# Designing a minibinder against SsrA-binding protein

The target is SsrA-binding protein from Campylobacter jejuni subsp. doylei, a partner of the RNA that rescues stalled bacterial ribosomes. The site spans a patch of strands with neighbouring loops, and a helix near the end of the target chain. The binder is a minibinder of 66 residues with three helices.

Target sequence: MKIIARNKKALFDYSIIERFEAGIVLKGSEVVALRAGRANLKDSFVRIIKSEIFLLNSHISLLHTTHSFYKHEERGARKLLMHRKQIDKLLGKVSIEGYTIVALDLYFNTKNKVKATLALAKGKNLHDKRETLKKKQADLEARAAMKNYK

Starting binder sequence: LPSNLSRKEQLGLLDYIERLIRNKARTFGESTKKVDIDEARDYVKKGDSRKLISLYYHIRRLVQSQ

Predicted complex (target, then binder):
Amino acid sequence: MKIIARNKKALFDYSIIERFEAGIVLKGSEVVALRAGRANLKDSFVRIIKSEIFLLNSHISLLHTTHSFYKHEERGARKLLMHRKQIDKLLGKVSIEGYTIVALDLYFNTKNKVKATLALAKGKNLHDKRETLKKKQADLEARAAMKNYK
Amino acid sequence: LPSNLSRKEQLGLLDYIERLIRNKARTFGESTKKVDIDEARDYVKKGDSRKLISLYYHIRRLVQSQ
Repeated sequence: MKIIARNKKALFDYSIIERFEAGIVLKGSEVVALRAGRANLKDSFVRIIKSEIFLLNSHISLLHTTHSFYKHEERGARKLLMHRKQIDKLLGKVSIEGYTIVALDLYFNTKNKVKATLALAKGKNLHDKRETLKKKQADLEARAAMKNYK
Repeated sequence: LPSNLSRKEQLGLLDYIERLIRNKARTFGESTKKVDIDEARDYVKKGDSRKLISLYYHIRRLVQSQ
């Protein structure tokens, strides 16, 4: 088992309730980049959409050796692979307010396959005065947009 | 934001989310943009105002951090 990337910020921001292993659908250029350790999980997030689970906005670098026909999106969506029963369990849990899914790390398993460690997590301390002000501004913009919608 | 949005308000918020993603999330990969837009559309289809609002705050935070 060889760690490719860790999401240290996630461990700081969240209390981890339960961990899950998932496979990940990757292009060849992404696998080559991961073997070179060129990944960053900061600002990534996990979503379940129509019963599929995705790792979004993780960064996998384009290497200078990547051929133009095989280029990938550096922050593209990547489908995660896990048992349907586990996906359904997670969907039920994240419907409860305060719970979310985070990606903790990417690694090569003993068979040299890329896996992700996912976690059901709860935020530790996401509210402060700056966050309150940002929320108020976000609300003003949303209300204006909704009011002006034709 | 209120916890319940009218149908018109949901459509308005969806429109704004899509514009935020297209105009402000330029560093996102196109497949990430598509997944986020599809998620927002699904919440509107289901009438799930709370999840639509939660997604809005999430997208707004991400685009402001870029």

Every structure and binding effect described here is a computational prediction, not a measurement. Each step alters the best design so far and is compared with it.

## Along the target helix

Step 1 changes Tyr56 to Phe in the binder's third helix. Our calculations indicate that this disfavors complex formation. Tyr56 lies against target Ala138 and Ala142 and hydrogen-bonds to the backbone of Ala138. Phenylalanine keeps the ring but lacks the hydroxyl, which suggests that this bond helps anchor the helix. The variant cannot be placed reliably on the target, so its contacts are unknown. Tyr56 stays.

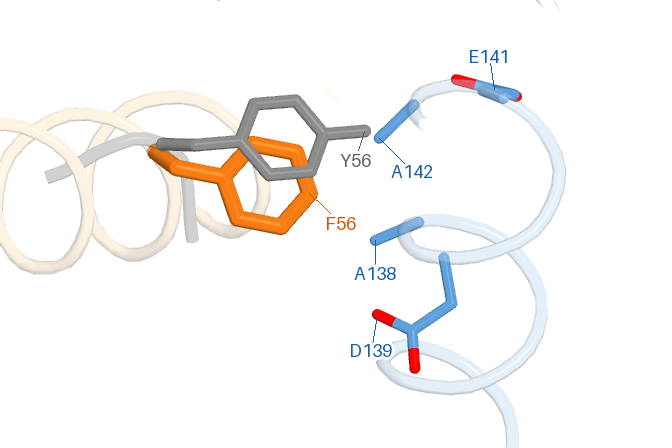
Tyr56 to Phe, overlaid on the earlier pose near Ala138 and Ala142, with the old side chain gray, the new one orange and target residues blue. These views use one predicted model apiece and draw its polar contacts as dashes; the text counts only contacts that most of the models share.

Step 2 changes Leu1 to Ile at the binder's N-terminus. The way I read the prediction, binding is essentially unaffected. Leu1 rests on target Asp139, Ala142 and Arg143, and its backbone hydrogen-bonds to Asp139. Isoleucine keeps all this except the Arg143 contact, while binder Tyr57 stops packing against Asp139. These small losses appear tolerable, and Leu1 remains.

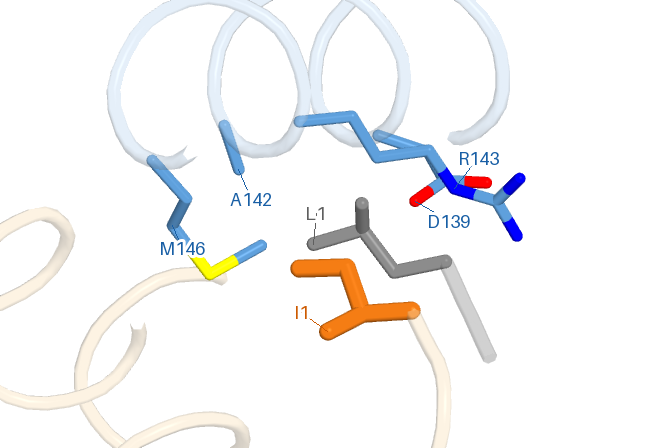
Leu1 to Ile, beside target Asp139, Ala142 and Arg143.

Step 3 pairs Asp42 to Val, in the second helix, with Tyr56 to Leu. The predicted change in binding is a decrease. Asp42 has no steady target contact, whereas leucine at 56 gives up both the aromatic ring and the hydroxyl. That makes position 56 the likelier cause, in line with step 1, but the effects are not separated and no trustworthy pose emerges. Neither substitution is kept.

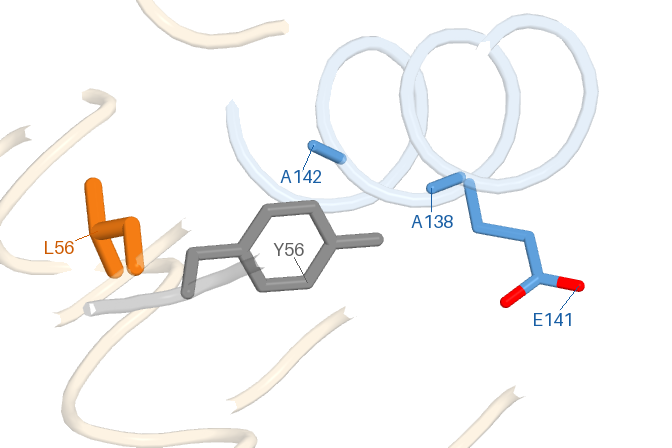
Tyr56 to Leu, overlaid on the earlier pose near target Ala138, Glu141 and Ala142.

## The strand patch and the binder's N-terminus

Step 4 changes His58 to Phe in the third helix. This binder is predicted to hold the target far more tightly. His58 sits against target Phe45 and Arg47 and hydrogen-bonds to the arginine. Phenylalanine gives up that bond but still lies against both, and a larger, nonpolar ring plausibly suits this aromatic neighbourhood better.

Nearby, binder Phe28 now reaches Phe45, and binder Thr32 gains hydrogen bonds to the backbone of target Asn57 and Gly76, although binder Glu39 no longer packs against Arg47. Losing a hydrogen bond can evidently be worthwhile if the surrounding fit improves. Phe58 is carried forward.

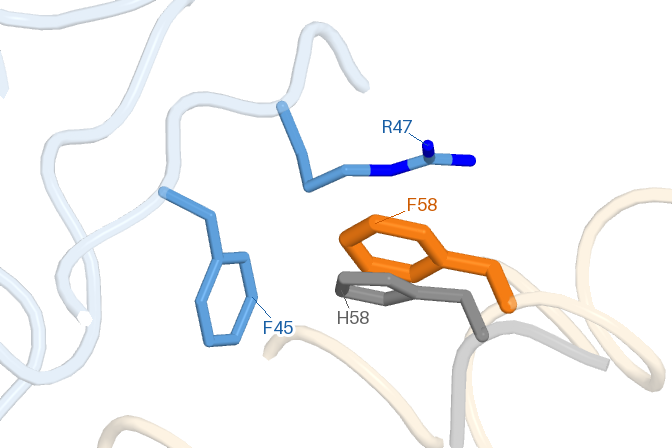
His58 to Phe, beside target Phe45 and Arg47.

Step 5 combines Leu1 to Phe with Leu55 to Met. Our calculations indicate that the pair strongly disfavors complex formation. Leu1 lies along the target helix, while Leu55, in the binder's third helix, only grazes target Arg47. A bulky ring may fit poorly at position 1, or methionine may disturb the binder's own packing. With no dependable model of the complex, neither explanation can be singled out. Both leucines stay.

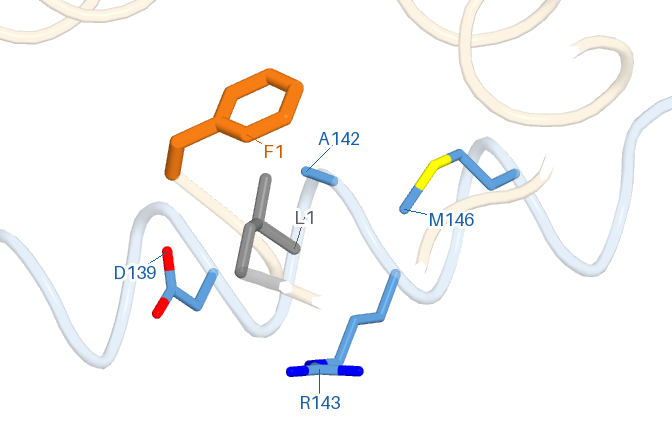
Leu1 to Phe, overlaid on the earlier pose near target Asp139, Ala142, Arg143 and Met146.

Step 6 changes Asp36 to Leu and Asp38 to Glu, both in the second helix. I read the prediction as a large gain for binding. Asp36 puts a carboxylate against target Phe45, while leucine contacts both Phe45 and target Leu56. Burying a hydrocarbon there should cost less than stripping water from a charge.

Position 38 makes no steady target contact before or after, though glutamate generally suits helices better than aspartate. Binder Arg60 also loses its contact with target Gln137. The contacts point toward Leu36, but the gain belongs to the pair, and both are carried forward.

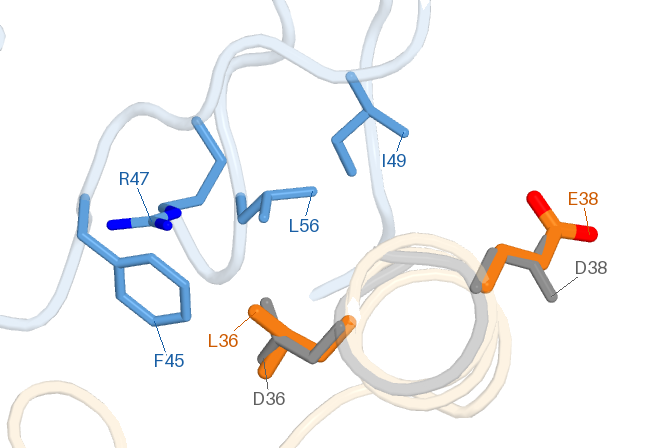
Asp36 to Leu and Asp38 to Glu, with target Phe45, Arg47, Ile49 and Leu56.

## The binder's first helix and its neighbours

Step 7 changes Lys8 to Arg in the first helix. Predicted binding shows no real change. Lys8 leans on target Tyr149, whereas arginine hydrogen-bonds to that residue's backbone. The charge is preserved, and one contact at the target's tail seems about as useful as the other. Lys8 stays.

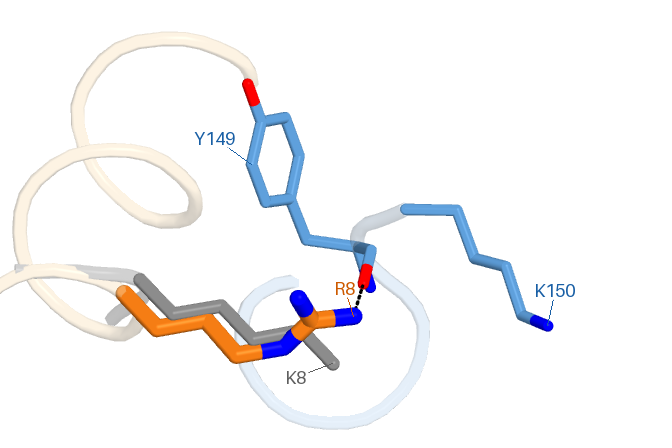
Lys8 to Arg, beside target Tyr149 and Lys150.

Step 8 changes Tyr16 to Thr, further along that helix. The variant is expected to bind about as well as the best design so far. Tyr16 covers target Glu141, Ala142 and Ala145 and hydrogen-bonds to Glu141, while the short threonine only brushes Ala145. Meanwhile, binder Lys8 gains a hydrogen bond to the backbone of target Tyr149, and binder Glu38 forms a salt bridge with target Lys50. Either these compensate or the tyrosine contributes less than its contacts suggest. Tyr16 is retained.

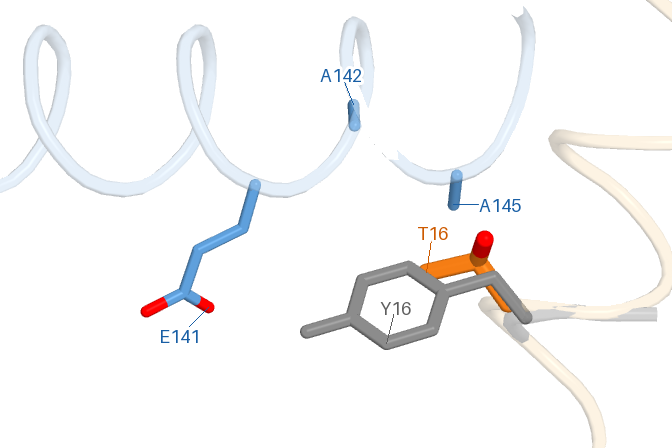
Tyr16 to Thr, beside target Glu141, Ala142 and Ala145.

Step 9 changes Gly12 to Ser in the first helix and Thr27 to Ser in the following loop. Our calculations indicate that the pair is roughly neutral toward complex formation. Serine at 12 settles against target Met146 and Tyr149, which glycine hardly reaches, but binder Leu5 and Leu13 lose contact with Met146. Position 27 stays at the fringe of target Asn57 and Arg75. Packing seems to be redistributed without net benefit, and neither substitution is adopted.

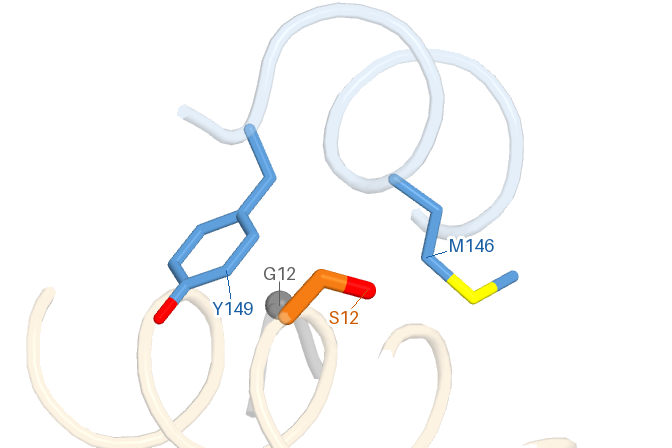
Gly12 to Ser, beside target Met146 and Tyr149.

Step 10 changes Leu11 to Glu and Leu13 to Ile in the first helix. As I see the prediction, binding hardly moves. Position 11 still meets target Tyr149, and position 13 still meets target Met146. Binder Leu1 loses its hydrogen bond to target Asp139, and binder Tyr16 slips off target Ala142. Tolerance of a charge at 11 suggests a partly exposed position. The leucines remain.

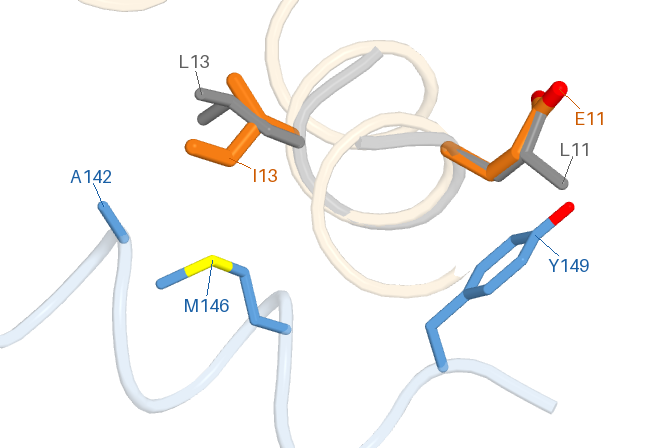
Leu13 to Ile and Leu11 to Glu, with target Ala142, Met146 and Tyr149.

## Around target Asp139 and Glu141

Step 11 combines Leu1 to Val with Tyr57 to Gln in the third helix. The computed effect on binding is negligible. Valine keeps the backbone hydrogen bond to target Asp139 and rests on that residue instead of Ala142 and Arg143. Glutamine loses the tyrosine's packing against target Lys135, Ala138 and Asp139, yet still hydrogen-bonds to Asp139. The polar contacts may be enough here, although this step does not test them. Neither substitution is kept.

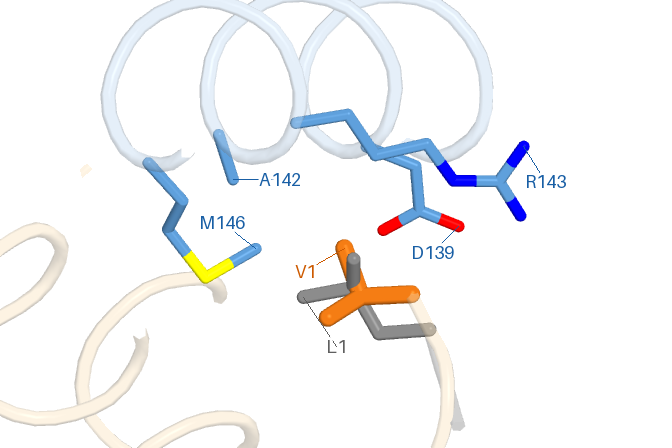
Leu1 to Val, beside target Asp139, Ala142 and Arg143.

Step 12 changes Tyr16 to Phe. Its modelled binding is about level with the best design so far. The ring still covers target Glu141, Ala142 and Ala145, and only the hydrogen bond to Glu141 disappears. Together with step 8, this suggests that the hydroxyl is dispensable. Compare step 1, where the same chemical change at position 56 is costly. Tyr16 stays.

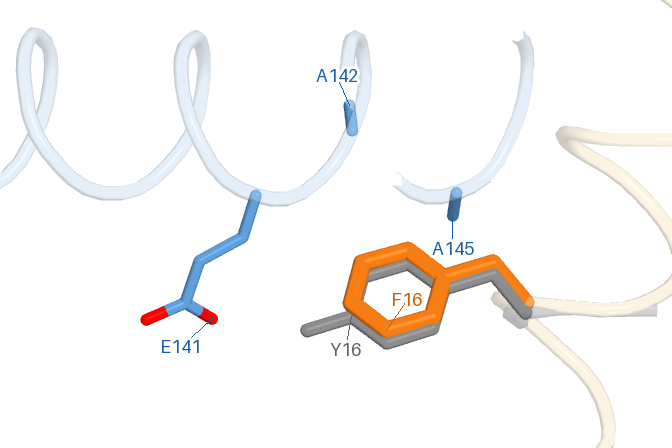
Tyr16 to Phe, beside target Glu141, Ala142 and Ala145.

Step 13 changes Arg60 to Leu in the third helix. Our calculations indicate little effect on complex formation. Leucine keeps the contact with target Ala138 but cannot form the salt bridge to target Glu141. Binder Arg61 loses its bridge to target Glu131 and binder Glu30 its backbone hydrogen bond to target Glu73, while binder Glu38 pairs with target Lys50. Salt bridges exposed to water often contribute little, which may apply here. Arg60 remains.

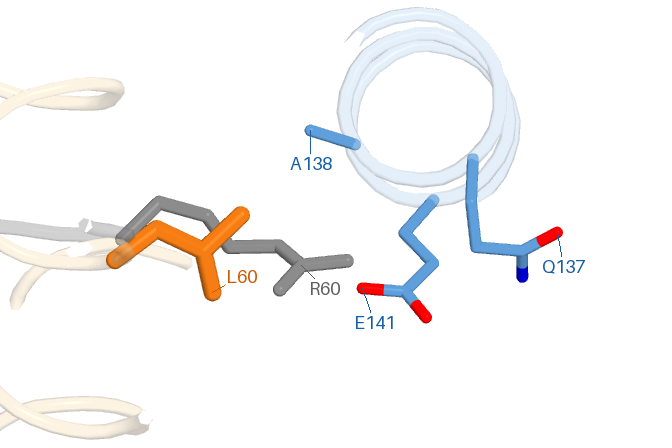
Arg60 to Leu, beside target Gln137, Ala138 and Glu141.

## Around target Arg47 and the edges of the site

Step 14 changes Glu39 to Ala in the second helix. I take the prediction as a large loss for binding. Glu39 forms a salt bridge with target Arg47 and lies against target Ile49. Alanine keeps the Ile49 contact but loses the bridge, and binder Val35 loses touch with target Phe54. This charge pair borders the hydrophobic patch, where partial shielding from water could make it more valuable than the pair in step 13. Glu39 stays.

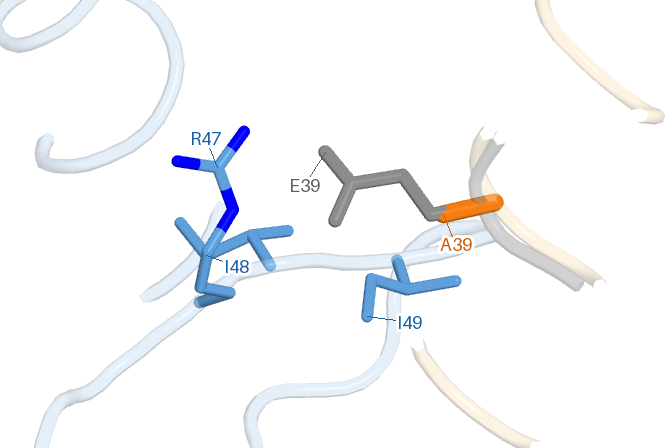
Glu39 to Ala, beside target Arg47, Ile48 and Ile49.

Step 15 changes Leu11 to Met and, at the start of the second helix, Glu30 to Lys. The variant is predicted to bind much like the best design so far. Methionine still rests on target Tyr149, and binder Glu38 gains a salt bridge to target Lys50. Position 30 hydrogen-bonds to target Glu73 through its backbone, which probably explains why reversing the side chain's charge is tolerated. Neither substitution is adopted.

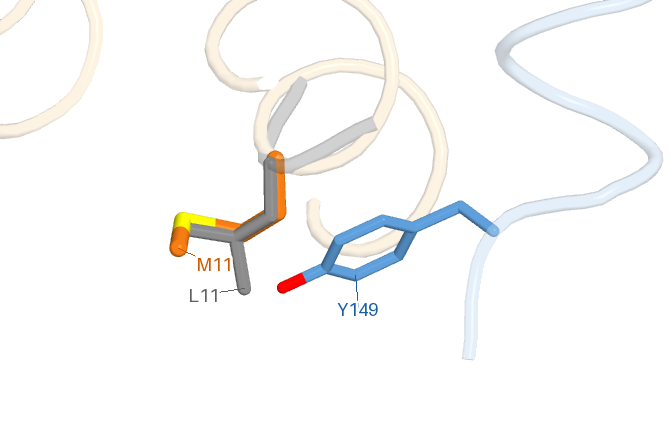
Leu11 to Met, beside target Tyr149.

Step 16 combines Leu36 to Lys with Tyr56 to Phe. Predicted binding falls sharply. Lysine still lies against target Phe45 and Leu56, but brings a positive charge close to target Arg47. Phe56 stays on target Ala138 and Ala142 without the hydrogen bond to the Ala138 backbone. Binder Thr32 also loses its bonds to target Asn57 and Gly76, and binder Tyr16 its contact with Ala142. Tyr56 to Phe is already unfavorable alone in step 1, so repulsion from the lysine is a plausible added cost but is not isolated. Both are discarded.

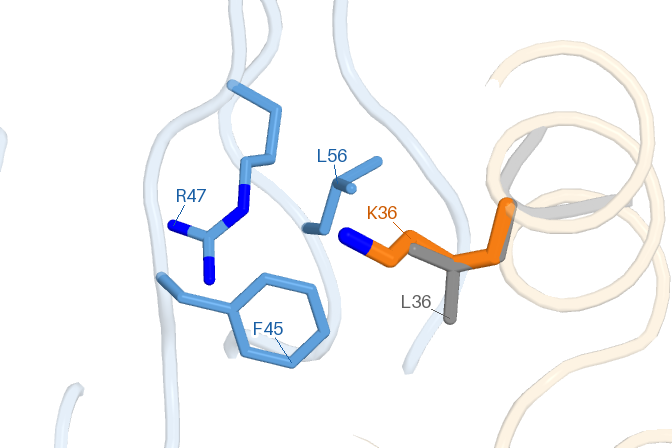
Leu36 to Lys, beside target Phe45, Arg47 and Leu56.

## What this target wants from a binder

The best design overall comes from step 6 and carries His58 to Phe, Asp36 to Leu and Asp38 to Glu. It is predicted to bind far better than the starting design, with a confidently modelled interface.

Final binder sequence: LPSNLSRKEQLGLLDYIERLIRNKARTFGESTKKVLIEEARDYVKKGDSRKLISLYYFIRRLVQSQ

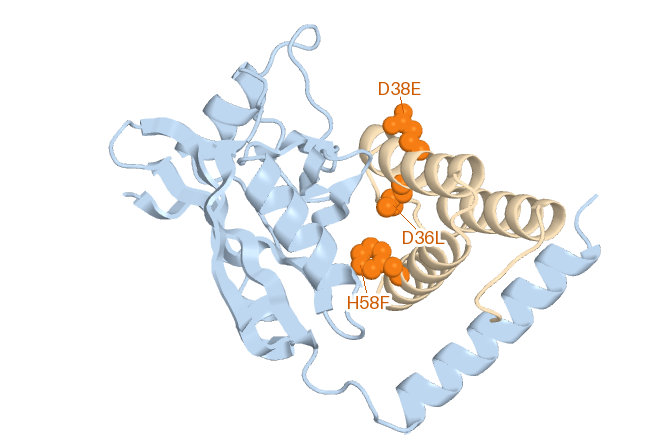
The whole final complex, with the target pale blue, the binder pale orange and the side chains that differ from the start as orange spheres.

The predictions favor nonpolar cover over target Phe45 and Leu56: an aromatic ring at binder position 58 and, on the evidence of paired substitutions, leucine at 36. Binder Phe28, Val35 and Leu62 complete this patch, while Gly29, Ser31 and Thr32 hydrogen-bond to the target nearby, though none of these is varied.

Two polar features are also favored: an acidic side chain at binder position 39 facing target Arg47, and tyrosine at 56, whose hydroxyl reaches the backbone of target Ala138. The first helix and positions 30, 57 and 60 tolerate the substitutions tried, without a predicted gain, and position 1 accepts leucine, isoleucine or valine.

The predictions argue against removing the Glu39 carboxylate or the Tyr56 hydroxyl. Less certainly, they discourage a charge at position 36 and the combination of Phe1 with Met55.